# Editing a nanobody against UPF0235 protein MNODULE_06625

The target was UPF0235 protein MNODULE_06625 from Nitrospirota. Its site posed a mixed chemical problem: strands and loops placed aromatic and aliphatic side chains among long, positively charged ones, so a binder had to cover greasy surface while accommodating charge. All structures and outcomes here were computed, and none was tested by experiment.

Target sequence: MESPFRPYKSGALLHLRVTPNASRDSIEGCVMGMLRLKLRAIPAEGTANAACIRYLSKLFSLPKSRLEIVRGEKFREKWIWFKEVDQSVLNQQLDKILQAAE

Starting nanobody: EVQLVESGGGLVQPGGSLRLSCTASGMTIDDYNLGWYRQAPGNQRELAATIYDDGSTYYADSVKGRFTISRDKNTVYLQMNSLKPEDTAVYYCHLWYFTDYSEIAEYWGQGTQVTVSS

This is the structural model for those sequences.
Amino acid sequence: MESPFRPYKSGALLHLRVTPNASRDSIEGCVMGMLRLKLRAIPAEGTANAACIRYLSKLFSLPKSRLEIVRGEKFREKWIWFKEVDQSVLNQQLDKILQAAE
Amino acid sequence: EVQLVESGGGLVQPGGSLRLSCTASGMTIDDYNLGWYRQAPGNQRELAATIYDDGSTYYADSVKGRFTISRDKNTVYLQMNSLKPEDTAVYYCHLWYFTDYSEIAEYWGQGTQVTVSS
Repeated sequence: MESPFRPYKSGALLHLRVTPNASRDSIEGCVMGMLRLKLRAIPAEGTANAACIRYLSKLFSLPKSRLEIVRGEKFREKWIWFKEVDQSVLNQQLDKILQAAE
Repeated sequence: EVQLVESGGGLVQPGGSLRLSCTASGMTIDDYNLGWYRQAPGNQRELAATIYDDGSTYYADSVKGRFTISRDKNTVYLQMNSLKPEDTAVYYCHLWYFTDYSEIAEYWGQGTQVTVSS
């Protein structure tokens, strides 16, 4: 499985696709190097973005201030900067998260 | 449309130095991220160094302090000092940037061989 993380400055970028207006917040897997999430938040751009950051913060146990949307504020496909954390740590965390969700 | 032309690879003794160059065809603007990946036989391609669009740099731990990435206009350089046999690999120039709609455009050079051998 190709990782959705790539190195970026002092951390990593996550390649993400969000489906809003879902019945629950859930991680749907990683396809072709892109992590897929469903979020209960409505598709209003500010609401879905805030929910996305909160959910990722919870999933990876990182403060919201360590997460920044660098591209895709208006789109379902987003790039999120995970600041000051190694890609290898994030890959290990993601593997555990994906195993638990299956 | 970007094409990457690499040069500077070769054979060098341990402790030696090489300077890799990669020139992008057309104007490479300061908004691009430019880097060098390397791949030794039997290994996965790994990032060695990147210079980002804001001028900041990243180095893999294995090369930190020995390699220096820089750019001048449309050319990115990798100065490789204190070379070790473990640095033997094909080195690939990599250029990437965000497009308008949260897509990444990226380009790869053909690779240049660096061999560190006594």

Residues are numbered sequentially along each chain, not by an antibody scheme. Every edit was made in the nanobody, and each mutant was built from and compared with the running best.

## 1. N33H and Y101S

Neither N33 in CDR1 nor Y101 in CDR3 had a steady contact with the target. The mutant was predicted to be strongly affinity-enhancing and became the running best. H33 grazed target Y8, S101 made no lasting contact, and binder D53 gained a salt bridge to target K9. The benefit may have been indirect, and neither edit could be credited alone.

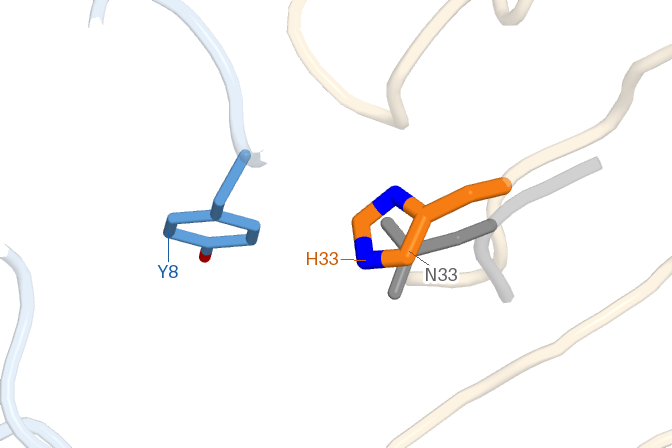
N33H beside target Y8, with the old side chain gray, the new one orange and target residues blue. Each close-up shows one of several predicted models, with close polar atoms joined by dashes; only those that persist from model to model count as bonds in the text.

## 2. Y52S

Y52 in CDR2 lay against target Y8 and K9 and hydrogen-bonded to the backbone of P7 and K9. Per the model, serine probably boosted affinity, and it was carried forward.

S52 kept the K9 contact and backbone bond. Binder H33 settled against target Y8, S56 against K9 and Y58 against D86. Binder D54 lost its salt bridge to K9, S102 its backbone bond to target W79, and I104 its contact with target R6. Removing the ring may have let neighboring residues approach more closely.

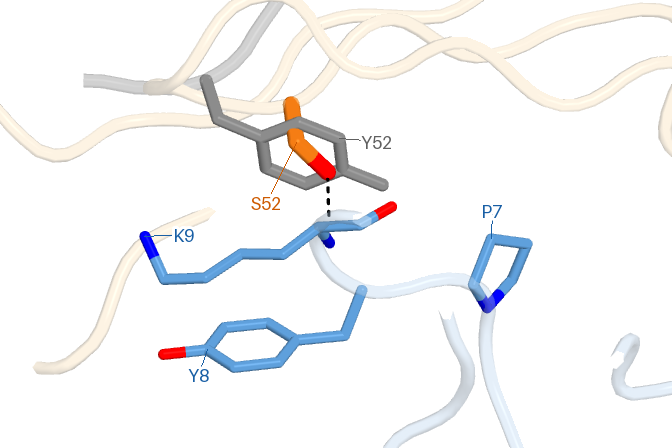
Y52S with target P7, Y8 and K9.

## 3. F98Y and S102R

In CDR3, F98 nestled among target Y8, L13, V70, R71 and W79, while S102 touched R71. Predicted binding moved sharply downward. No reliable complex emerged, so any explanation was tentative: the hydroxyl may have suited the greasy patch poorly, or the arginine may have repelled target R71.

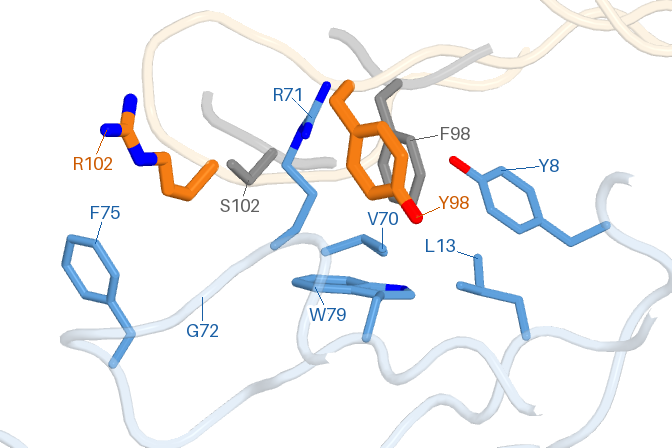
F98Y and S102R with target Y8, L13, V70, R71, G72, F75 and W79.

## 4. H33D

H33 rested against target Y8. The aspartate mutant was predicted to be strongly affinity-lowering. D33 only brushed Y8, and binder F98 lost target V70. A short carboxylate, costly to strip of water, was probably a poor substitute for a ring beside tyrosine.

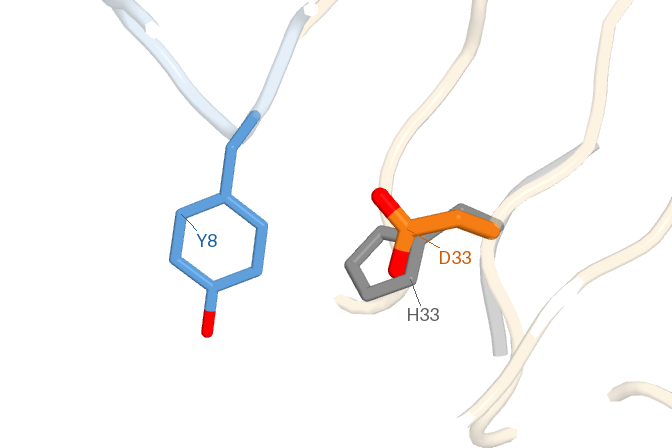
H33D beside target Y8.

## 5. D54Y and S102W

D54 in CDR2 touched target K9, and S102 touched target R71. Per the model, this pair probably cut affinity severely. The nanobody could not be placed with confidence. Lost negative charge near K9 or crowding by either ring could have been responsible.

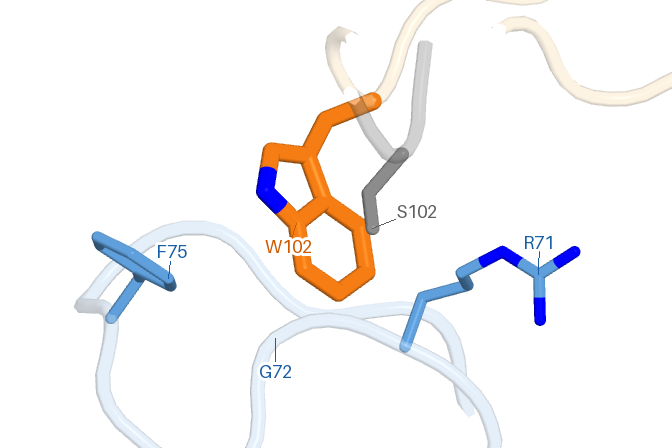
S102W with target R71, G72 and F75.

## 6. S52I and D54E

Both old residues touched target K9, and S52 also hydrogen-bonded to its backbone. The computed direction for binding was steeply downward, with no dependable pose. Isoleucine removed a hydroxyl and added branched bulk, plausibly disturbing the loop, although the longer acid at 54 could also have contributed.

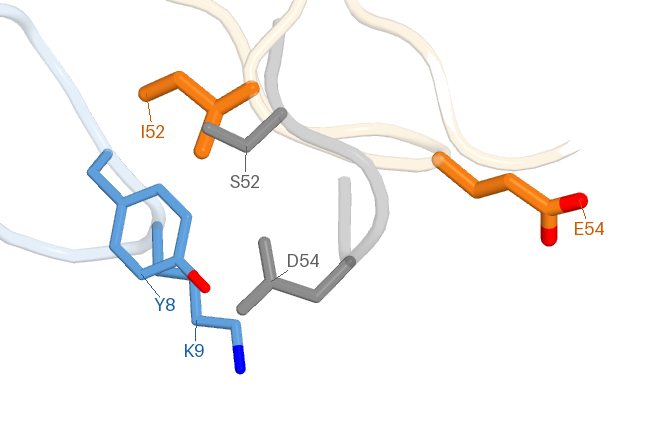
S52I and D54E with target Y8 and K9.

## 7. D53E and E106N

D53 in CDR2 formed a salt bridge with target K9, and E106 in CDR3 formed one with target R6. The mutant was modelled as strongly affinity-lowering. E53 retained its bridge, while N106 offered R6 a neutral hydrogen bond. Losing that charge pair probably hurt, but the extra length at 53 may have mattered too.

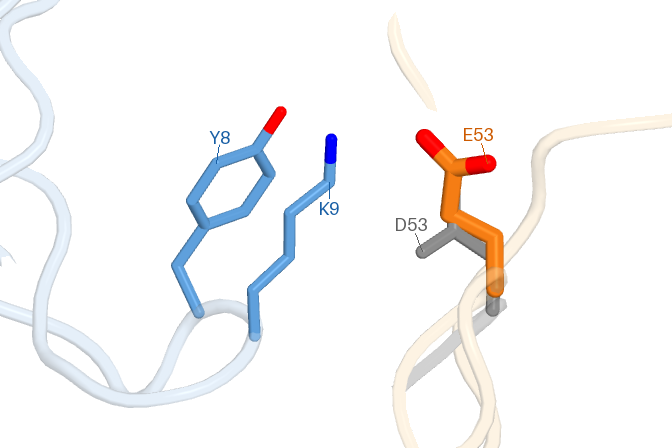
D53E with target Y8 and K9.

## 8. S102E

S102 lay against target R71. Per the model, glutamate probably left affinity about the same, and serine was retained. E102 hydrogen-bonded to the backbone of target G72 and touched F75, without forming a salt bridge to R71. It apparently traded one modest interaction for others of similar worth.

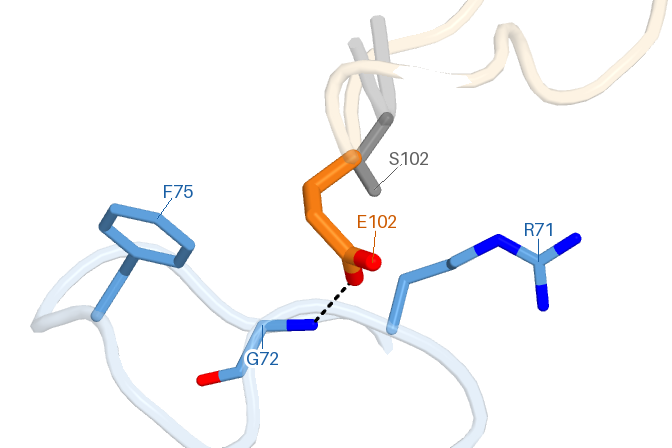
S102E with target R71, G72 and F75.

## 9. W96F

W96 in CDR3 spanned target R6, Y8 and L13. With phenylalanine, predicted binding went down.

F96 kept R6 and L13 but lost Y8, and the bridge from binder D53 to target K9 disappeared. Binder T99 gained a backbone bond to target R71, while S102 moved from R71 to target F75 and E77. The smaller ring seemed unable to bridge the patch as the indole had.

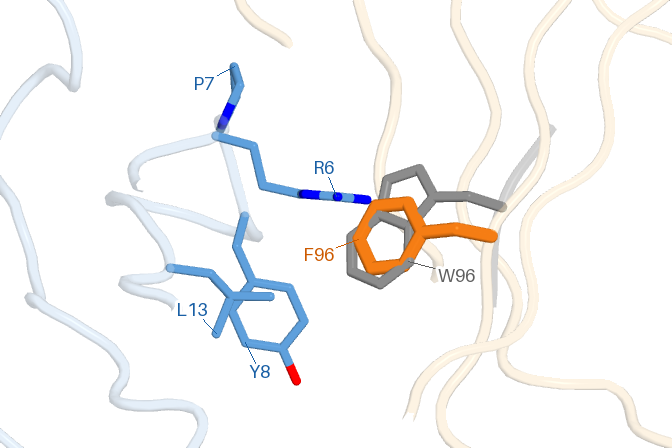
W96F with target R6, P7, Y8 and L13.

## 10. E106P

E106 paired with the positive charge of target R6. The proline mutant was predicted to be affinity-lowering. P106 had no persistent target contact. The missing salt bridge was the simplest explanation, though proline could also have constrained the CDR3 backbone.

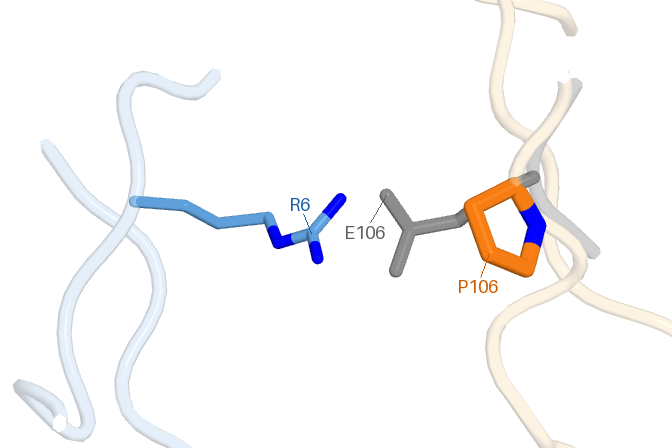
E106P beside target R6.

## 11. D53Q

D53 held target K9 through a salt bridge. Per the model, glutamine probably weakened affinity. Q53 no longer engaged the target steadily, suggesting that a longer, neutral amide could not replace the carboxylate.

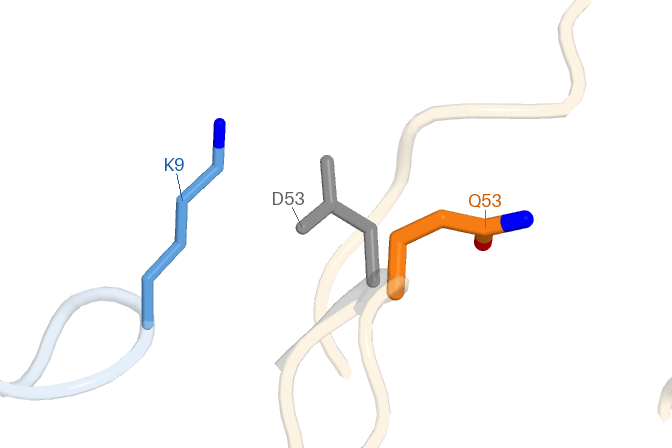
D53Q beside target K9.

## 12. F98D

The ring of F98 contacted target Y8, L13, V70, R71 and W79. With aspartate, the modelled direction for binding was sharply downward, and the docking arrangement became uncertain. The edit presumably removed nonpolar coverage and brought a charge to a largely hydrophobic surface.

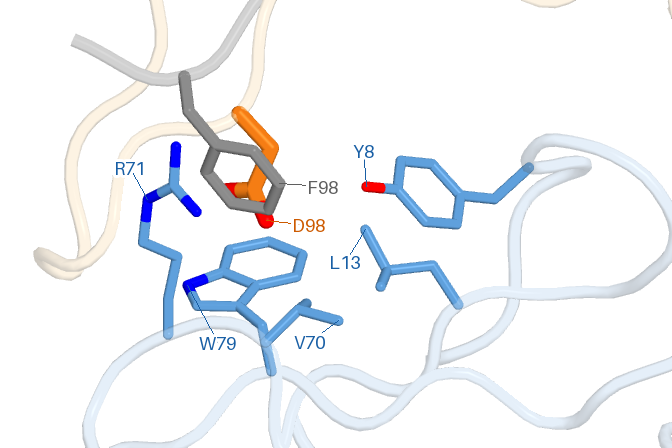
F98D laid onto the earlier design's pose, with target Y8, L13, V70, R71 and W79.

## 13. F98I

An aliphatic side chain replaced F98 in the same cluster of target residues. This mutant was predicted to be strongly affinity-lowering. I98 reached R71 and W79 but missed Y8, L13 and V70. Hydrophobicity alone seemed insufficient without the ring's reach and flat shape.

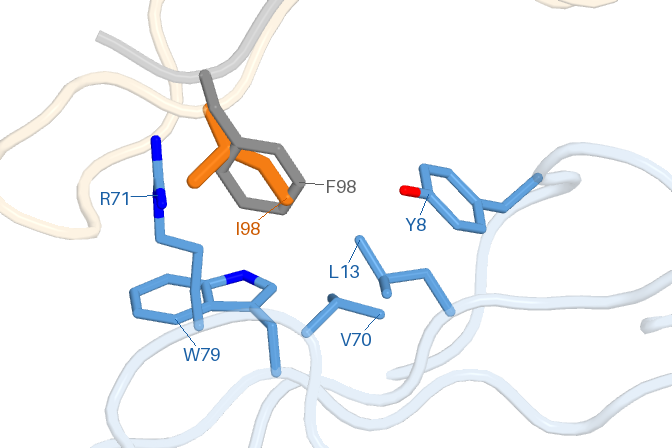
F98I with target Y8, L13, V70, R71 and W79.

## 14. D54W and F98E

D54 adjoined target K9, and F98 covered the patch around target L13 and W79. Per the model, the pair probably lowered affinity greatly. No trustworthy pose resulted. An acid at 98 was a likely cause, given the outcome of F98D, but the tryptophan's share remained unknown.

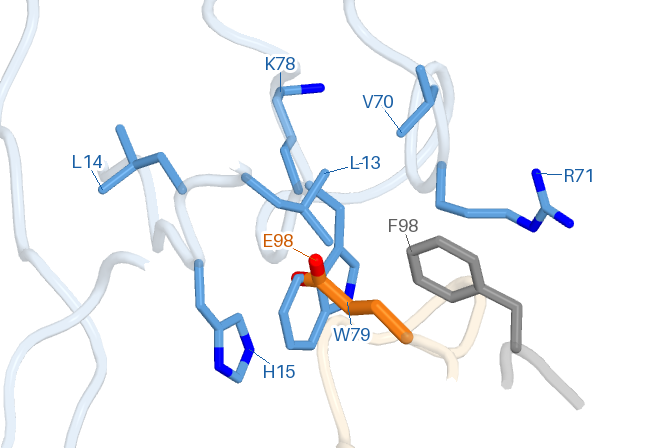
F98E laid onto the earlier design's pose, with nearby target residues including L13, V70, R71 and W79.

## 15. Y58H and S102Y

Y58 in CDR2 touched target P7, D86 and Q87, while S102 touched target R71. Predicted binding moved upward, and this mutant became the running best.

H58 sat against target P7 and G11, hydrogen-bonding to D86 and to the backbone of K9 and G11. Y102 spread across target R71, F75 and E77 and made a backbone bond to W79. The compact, polar imidazole plausibly suited the target's loop, and the tyrosine covered more surface, but their contributions were not separated.

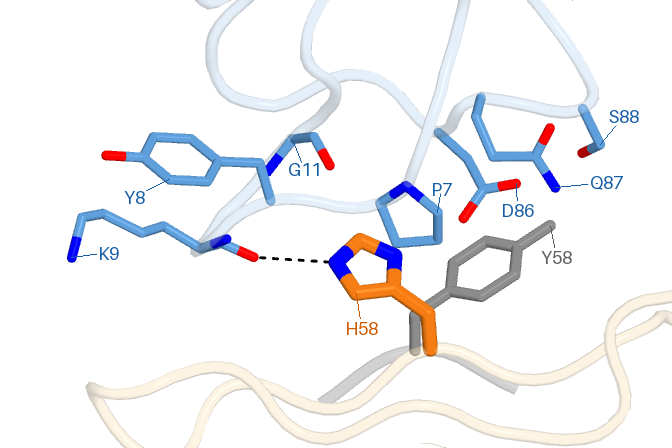
Y58H with nearby target residues including P7, K9, G11, D86 and Q87.

## 16. S52Q and F98D

S52 bonded to the backbone of target K9, and F98 still occupied the patch around target L13 and W79. The mutant was computed to be strongly affinity-lowering and had no credible bound arrangement. F98D alone had done the same to the previous running best, so little could be inferred about glutamine at 52.

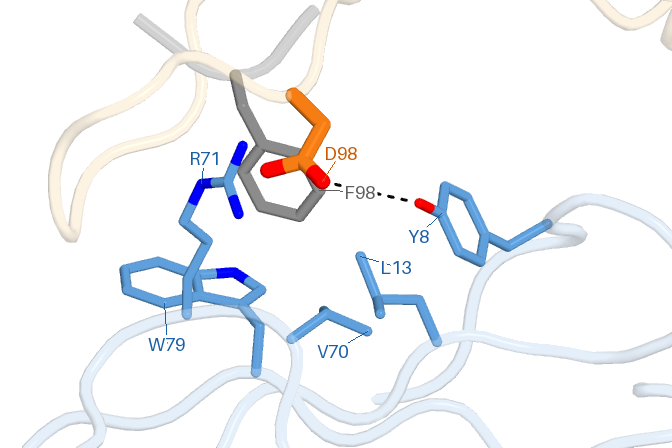
F98D with target Y8, L13, V70, R71 and W79.

## 17. H58L

H58 touched target P7 and G11 and hydrogen-bonded to K9, G11 and D86. Per the model, leucine probably reduced affinity.

L58 touched target P7, K9 and S10 but made none of those bonds. Binder D53 lost its bridge to K9, F98 lost target Y8, and binder D61 came near the like-charged target D86. Nonpolar contact apparently could not compensate for the histidine's hydrogen bonds.

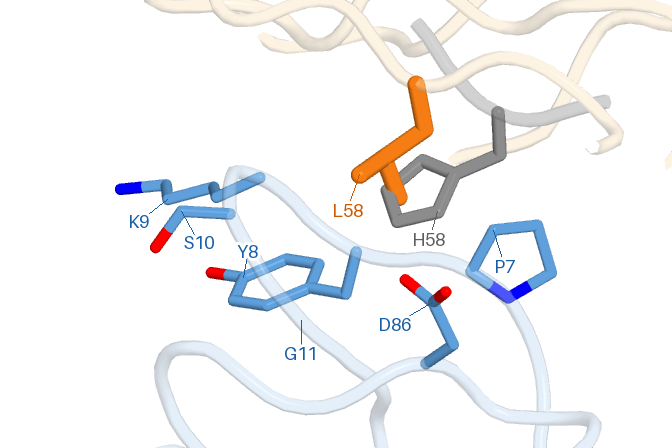
H58L with target P7, Y8, K9, S10, G11 and D86.

## The overall best and what the target wanted

The best design was mutant 15, carrying N33H, Y52S, Y58H, Y101S and S102Y. Its interface was modelled with confidence, and its predicted binding was far better than that of the start.

Final nanobody: EVQLVESGGGLVQPGGSLRLSCTASGMTIDDYHLGWYRQAPGNQRELAATISDDGSTHYADSVKGRFTISRDKNTVYLQMNSLKPEDTAVYYCHLWYFTDSYEIAEYWGQGTQVTVSS

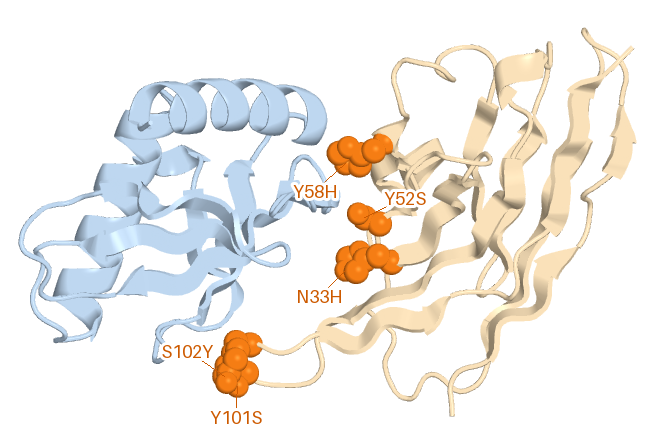
The final complex, with the target pale blue, the binder pale orange and side chains that differ from the start as orange spheres.

The predictions favored an aromatic center: binder F98 over target Y8, L13, V70, R71 and W79, binder W96 across R6, Y8 and L13, and binder H33 against Y8. Acids at binder 53 and 106 complemented target K9 and R6.

Along the target's loop from P7 to G11, the predictions favored compact hydrogen-bonding side chains, with serine at binder 52 and histidine at 58. Position 102 seemed more permissive, accepting serine, glutamate and, alongside H58, tyrosine.

The predictions argued against an acid at 33 or 98, an aliphatic residue at 58 or 98, a smaller ring at 96, and loss of charge at 53 or 106. Replacing D54, or introducing F98Y, S102R or S102W, also warranted caution, though these edits were only ever tried in pairs.